# Designing a minibinder against HU-beta

A phenylalanine on a strand of HU-beta, a bacterial DNA-binding protein, sits amid a cluster of oily side chains, with lysines and arginines nearby. This is the site for an 88-residue helical minibinder. All structures here are computed, and the effects on binding are inferred from those models, not measured.

Target: MNKTDLAQSLAKKFELPVSKSNEVINHILELMTKALVKNDTIQLVGFGSFSVKKRKPREGRNPRSGEIIKIPARKAIGFSVGKALKDAINKK

Starting binder: SEEELRAKAEGFLNGFAEEYPNFPRDKIEVLVENIVNLKKQADNDATFVFEFAILLGILLVYMGVDPDDPEGAEIEDELEDELAEVLA

A model of the two together, with the target as the first chain:
């Protein structure tokens, strides 16, 4: 599901113009990005939390060829799955 | 090509099903589709970053790995790079 799909769904649910729904989604993404740039955590009760994590350098394996590759240290966005979401994805 | 991506995703996920006995094999088809859809959004900046992180978190749940543990954090780190290589 991409940003356009979210905007169309939001517009239908809340009876908004699609252009307004795109503005809402863009602003949410902007706020989330700004928070993570400041090293804040985004906590969404019932869903999960996003945070900035530091990844250490390591050796990886190309899943297609099995070839060993070197992966440098970097920052990444981590997501911790909340209880309600964890329960939902384990049903069925 | 999309068929090559599906094959990479299947091999990737089947590897976890062999390594982690409780990994839900019945979720592999849905997870393959999630990976394929994520690849289609690789040029979309913020949406891709958050969807990638969510998928990674879901995979860790299915593996029974807690990323807050030091060992779980190492597994998360390796998983992130492996998923990135599948999408490359």
């Amino acid at each position: 599901m991409n940003k356009t799909d979210l905007a169309q769904s939001l517009a239908k649910k809340f009876e908004l113009p699609v252009s307004k729904s795109n503005e809402v989604i863009n602003h949410i993404l902007e706020l989330m990005t700004k928070a993570l740039v400041k090293n804040d955590t985004i906590q969404l009760v019932g869903f999960g939390s996003f945070s900035v994590k530091k990844r250490k350098p390591r050796e990886g394996r190309n899943p297609r060829s099995g070839e060993i590759i070197k992966i440098p240290a970097r920052k990444a966005i981590g997501f911790s799955v909340g209880k309600a979401l964890k329960d939902a994805i384990n049903k069925k | 090509s999309e068929e090559e991506l599906r094959a990479k995703a299947e091999g990737f996920l089947n590897g976890f099903a062999e390594e982690y006995p409780n990994f839900p094999r019945d979720k592999i088809e849905v997870l393959v589709e999630n990976i394929v859809n994520l690849k289609k959004q690789a040029d979309n900046d913020a949406t891709f970053v958050f969807e990638f992180a969510i998928l990674l978190g879901i995979l860790l749940v299915y593996m029974g790995v807690d990323p807050d543990d030091p060992e779980g954090a190492e597994i998360e780190d390796e998983l992130e790079d492996e998923l990135a290589e599948v999408l490359a």

That phenylalanine is the target's F50, and the binder happens to have an F50 too. The binder's third helix lies across the hydrophobic cluster, while its acidic fourth helix faces the target's K53, R55, R58 and R74. Each variant is built on the current lead, initially the starting binder, and compared with it.

## F50A + E74Y + E78D

Predicted binding is greatly reduced. Binder F50, in helix 3, had packed against target L29, M32, L36 and F50, while E74 and E78 in helix 4 made little or no contact. The variant cannot be placed reliably. Losing the ring is the likeliest cause, though it is not isolated here.

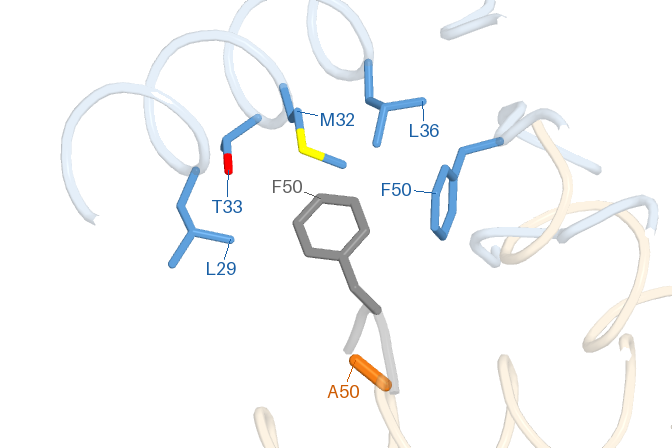
F50A overlaid on the earlier pose near target L29, M32, L36 and F50, with the old side chain gray, the new one orange and the target blue. The close-ups each come from a single predicted structure, whose polar contacts are dashed; a bond that most other predictions lack is treated as absent in the text.

## G57S + Y62D + P67L + E82Y

These replacements sharply reduce predicted binding, leaving no dependable pose. Binder Y62 had rested on target I89 and hydrogen-bonded to its backbone, and a short, charged aspartate probably suits that spot poorly. Serine may also crowd target F79 and V81, which G57 only grazed.

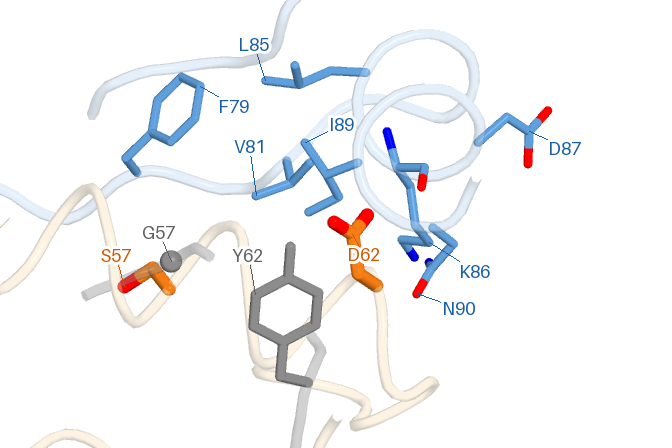
Y62D and G57S overlaid on the earlier pose near target F79, V81 and I89.

## N34I + E80D

Predicted binding is reduced, and the pose becomes uncertain. Binder N34 had no stable target contact, but E80 formed a salt bridge with target R55. Aspartate keeps the charge and may lack the reach.

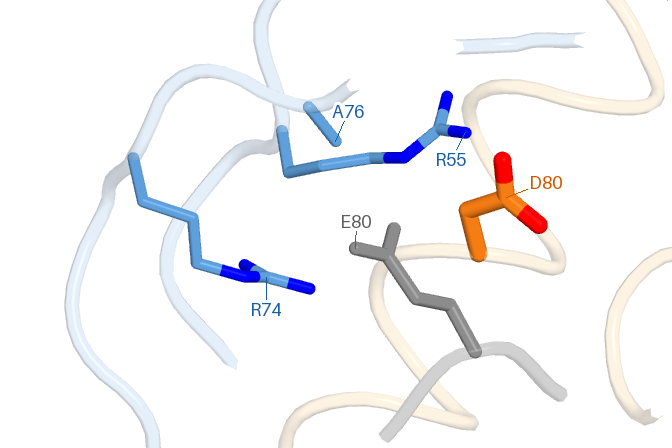
E80D overlaid on the earlier pose near target R55, R74 and A76.

## E51Q + L79V + D81V + E82P

The result is a large reduction in predicted binding, with no trustworthy placement. Valine cannot replace the salt bridges from binder D81 to target R58 and R74. Proline may also distort helix 4, so the blame is hard to assign.

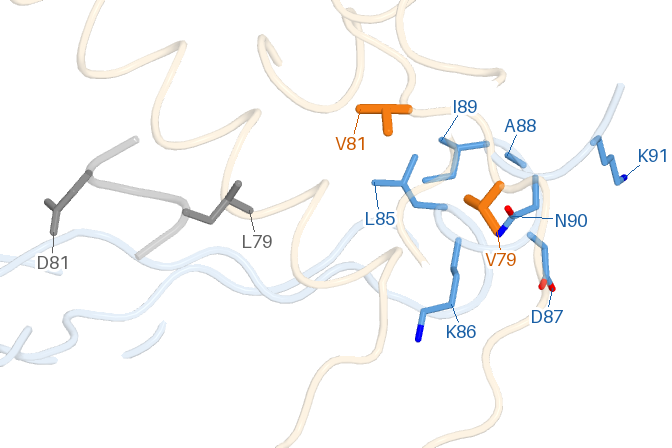
D81V and L79V overlaid on the earlier pose, with target L85 through K91 drawn.

## L56A + I58R + E78L + E82I

Predicted binding falls steeply, and the model finds no convincing arrangement. Of these binder residues, only I58 had a firm contact, against target I89. Arginine plausibly hurts by bringing charge to a nonpolar spot on an already positive target.

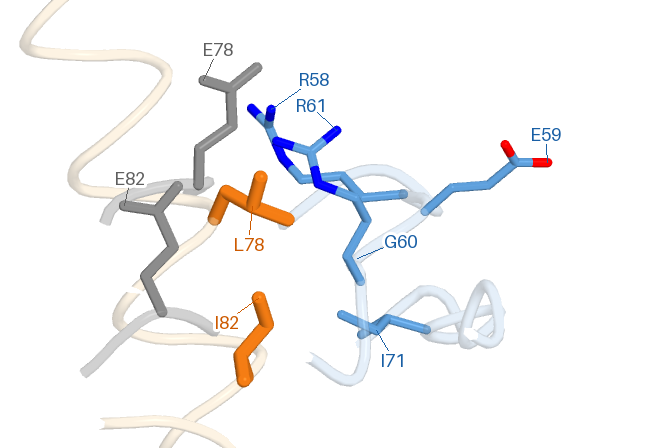
E78L and E82I with target R58, R61 and I71.

## I54A + E74N

This pair greatly reduces predicted binding and leaves the pose unresolved. Binder I54 had nestled among target F47, F50 and F79, whereas E74 had no steady partner. Alanine is probably too small to fill that aromatic pocket.

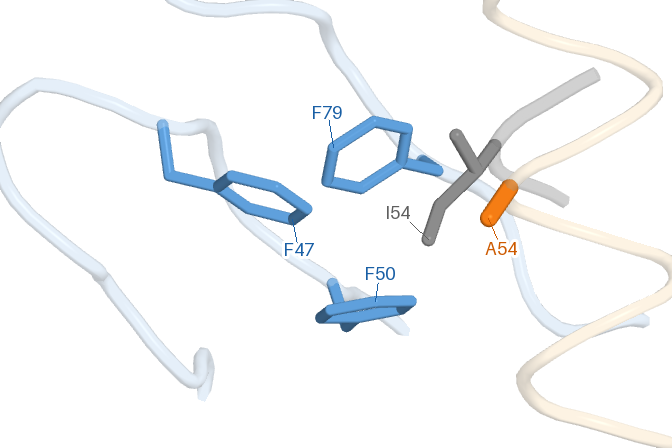
I54A with target F47, F50 and F79.

## D26E + Q41M + A53P

Predicted binding is improved, and this variant becomes the current lead. In helix 3, P53 keeps alanine's contact with target I77 and adds G78. In helix 2, M41 reaches target M1 as well as N2, while E26 has no lasting contact.

Elsewhere, binder D45 gains a hydrogen bond to the backbone of target K3, and T47 settles against target L29. A snugger fit seems likely, but no single replacement can claim it.

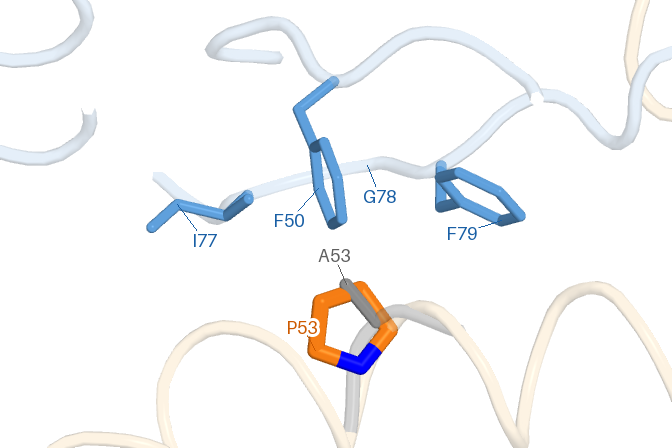
A53P with target F50, I77, G78 and F79.

## V49L + I54V + D77E + E85K

Predicted binding is essentially unchanged, so the lead stays. Binder V54 still meets the pocket's phenylalanines, and L49 sits more firmly on target I77. E77 leans on target R55 but gives up the salt bridges D77 made with R58 and R74, while K85 finds no partner. Gains and losses may cancel.

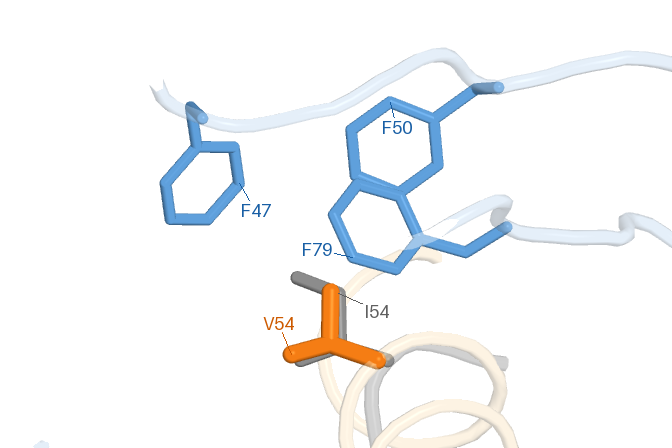
I54V with target F47, F50 and F79.

## D45M + G57I + D81M

Predicted binding is much reduced, with no reliable pose. The binder's loop residue D45 had hydrogen-bonded to the backbone of target K3, and D81 had paired with target R58 and R74. Methionine's side chain suits neither role, and isoleucine may be too bulky where G57 approached target F79 and V81.

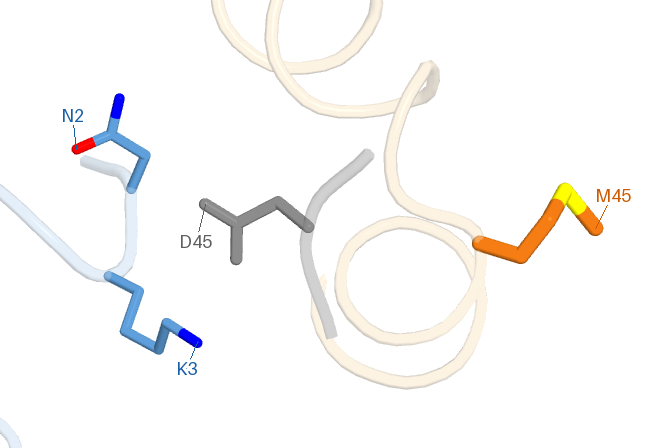
D45M overlaid on the earlier pose near target N2 and K3.

## F50M

This single replacement greatly reduces predicted binding. The binder's ring had lain against target L29, M32, L36 and F50, and without it the pose is uncertain. Since methionine is also hydrophobic, the pocket seems to need phenylalanine's broad, rigid shape.

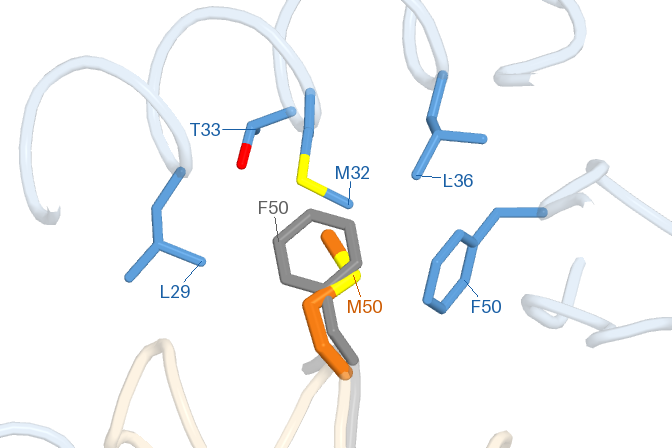
F50M with target L29, M32, L36 and F50.

## F50D

Here too, predicted binding is heavily reduced, and no credible complex emerges. Aspartate removes the same ring and offers a charge to a nonpolar pocket, where shedding its water would be costly.

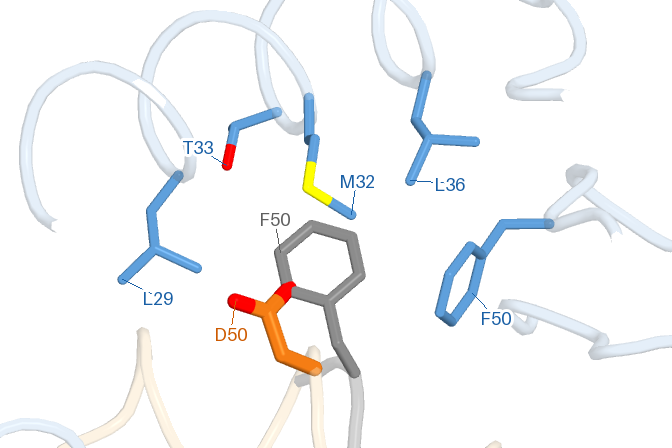
F50D overlaid on the earlier pose near target L29, M32, L36 and F50.

## K27I + A46N

Predicted binding is reduced. Binder K27 had brushed target I89 and K91, and I27 has no steady contact. N46 skims target K3 along with L29, which alanine already grazed. Such faint contacts do not clearly explain the loss.

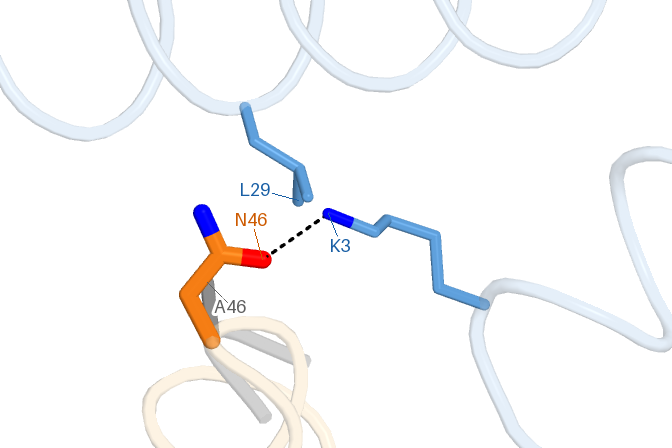
A46N with target K3 and L29.

## V65L

This replacement improves predicted binding and is carried forward. Neither valine nor leucine at this binder loop position holds a contact with the target. The benefit may be indirect, perhaps through the loop's own packing.

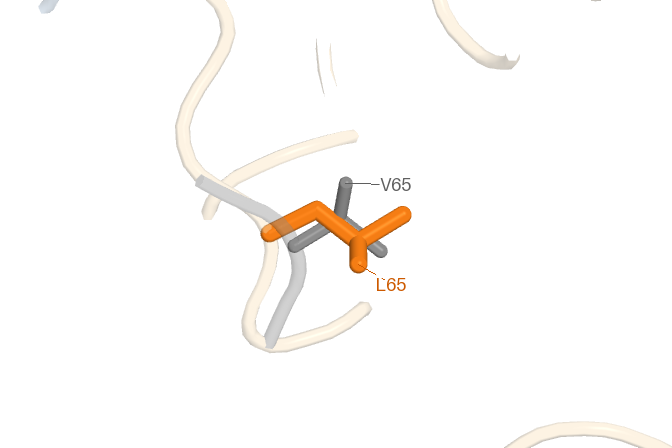
V65L, with no target residue close enough to draw.

## D68K

Predicted binding is sharply reduced. In the binder's loop, D68 had lightly touched target K53 and S80, and lysine keeps only the touch on S80. Binder Y62 loses its hydrogen bond to target I89, M41 slips off target M1, and E76 stops packing on target R55, although D77 and D81 gain salt bridges to that arginine.

Charge repulsion near target K53 could contribute in this particular loop, but the mixed changes leave the cause open.

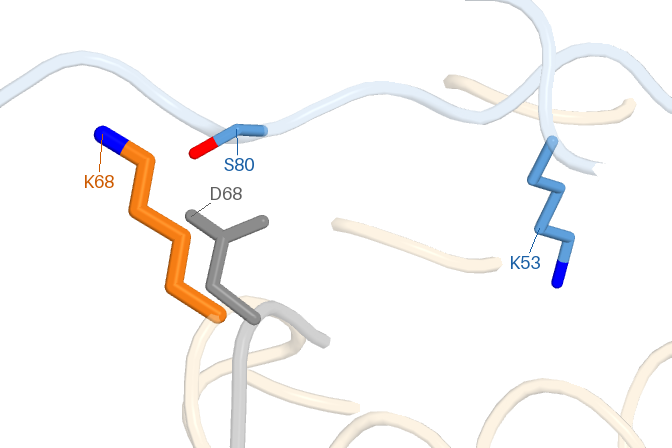
D68K with target K53 and S80.

## I54M

Predicted binding stays about the same, and the replacement is not kept. Binder M54 contacts target F47, F50 and F79 just as isoleucine did. This pocket appears to accept several aliphatic shapes.

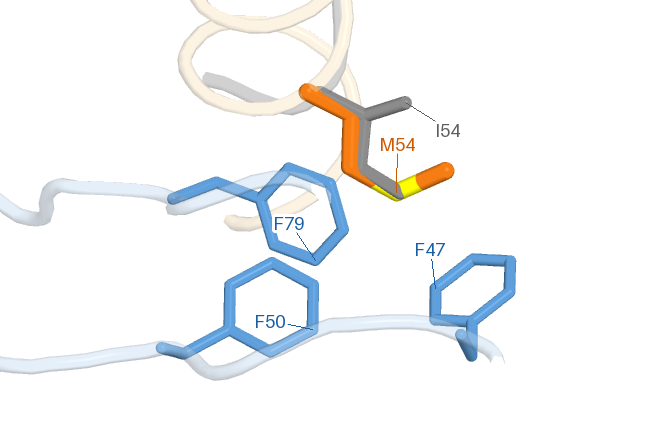
I54M with target F47, F50 and F79.

## K27N + P53H + V61K + P67V

A large reduction in predicted binding follows, and the binder's placement is in doubt. Binder P53 had fitted against target I77 and G78, where histidine may be too large. Binder V61 had packed on target V81, K86 and I89, where lysine would bring a charge next to a like charge. Either could be responsible.

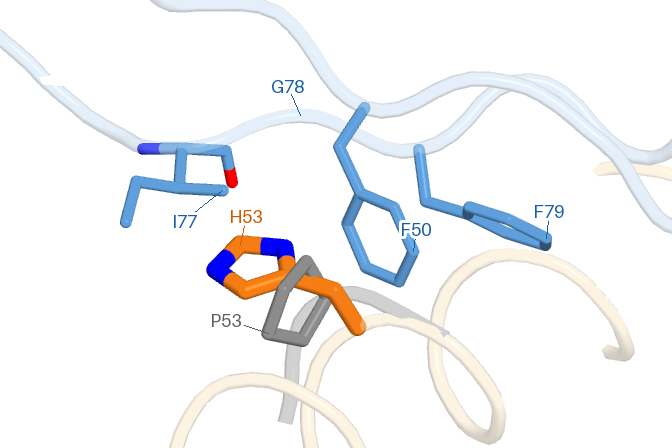
P53H overlaid on the earlier pose near target F50, I77, G78 and F79.

## I54M + L55F + Y62F + P67K

Predicted binding is improved, making this the current lead. Binder M54 keeps the aromatic pocket, and F55 has no stable target contact. F62 still rests on target I89, so tyrosine's hydrogen bond looks dispensable here. K67 packs against target F79 and S80, which proline only grazed.

Binder D77 gains salt bridges to target K53 and R55 and a backbone hydrogen bond to R55, while E76 lets go of R55 and M41 of target M1. Since I54M alone was neutral, the gain probably involves the other replacements.

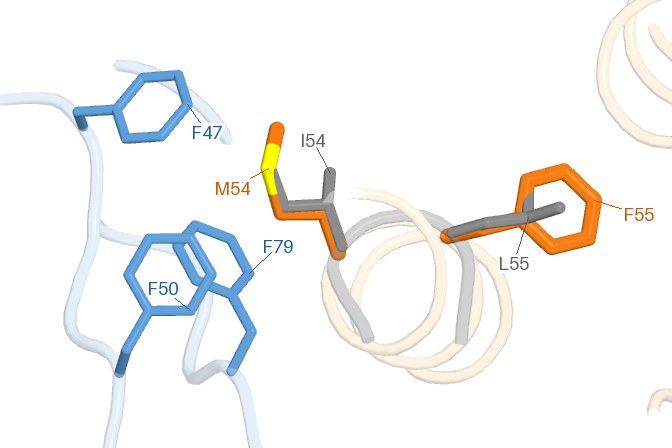
I54M and L55F with target F47, F50 and F79.

## T47L + D68K

The pair improves predicted binding and is kept. Binder T47 had packed on target K3 and L29, and L47 packs on N2 and K3. K68 has no steady contact, while its neighbor K67 trades packing on target F79 for a hydrogen bond to that residue's backbone.

D68K was harmful in an earlier lead, so its effect may depend on the altered loop, or T47L may outweigh it.

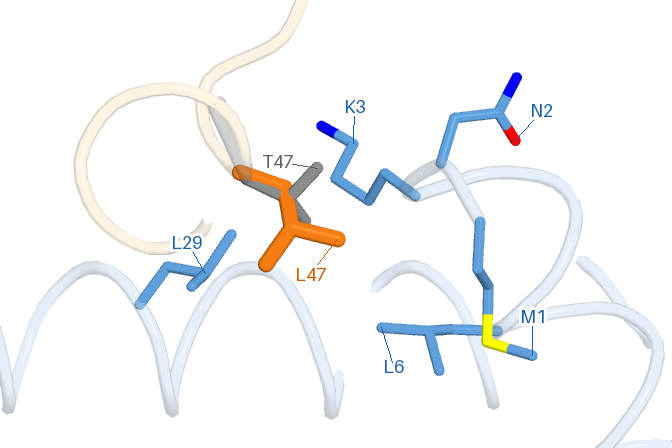
T47L with target M1, N2, K3, L6 and L29.

## The final design

That last variant is the best overall, with a confidently modelled interface and greatly improved predicted binding over the start. It carries D26E + Q41M + T47L + A53P + I54M + L55F + Y62F + V65L + P67K + D68K.

Final binder: SEEELRAKAEGFLNGFAEEYPNFPREKIEVLVENIVNLKKMADNDALFVFEFPMFLGILLVFMGLDKKDPEGAEIEDELEDELAEVLA

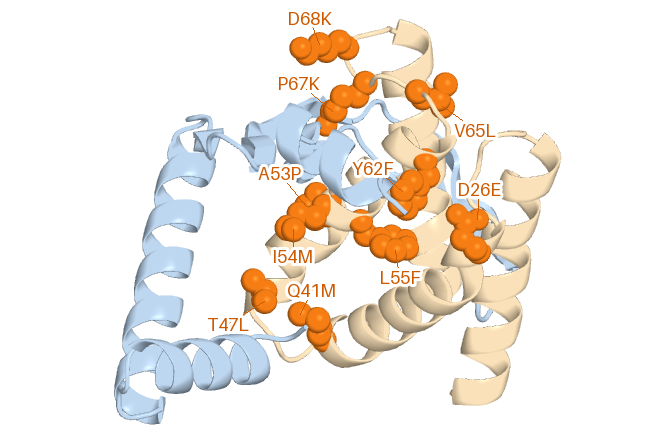
The final complex, with the target pale blue, the binder pale orange and side chains that differ from the start as orange spheres.

## What HU-beta wants from a binder

The predictions favor a hydrophobic helix 3, anchored by phenylalanine at binder position 50 against target L29, M32, L36 and F50. Position 54 accepts isoleucine, methionine or, in combination, valine among the target's phenylalanines. Compact P53 suits target I77 and G78, while nonpolar I58, V61 and F62 cover target I89.

Around this core, the models favor acidic binder residues at 76, 77, 80 and 81, facing target K53, R55, R58 and R74. Binder D45 and K67 hydrogen-bond to the target backbone, and M41 and L47 pack against its N-terminus.

The clearest thing to avoid is replacing binder F50. With less certainty, since these changes came in groups, the predictions also disfavor alanine at 54, larger residues at 57, charges at 58, 61 or 62, shortening E80, and removing the acid at 45 or 81.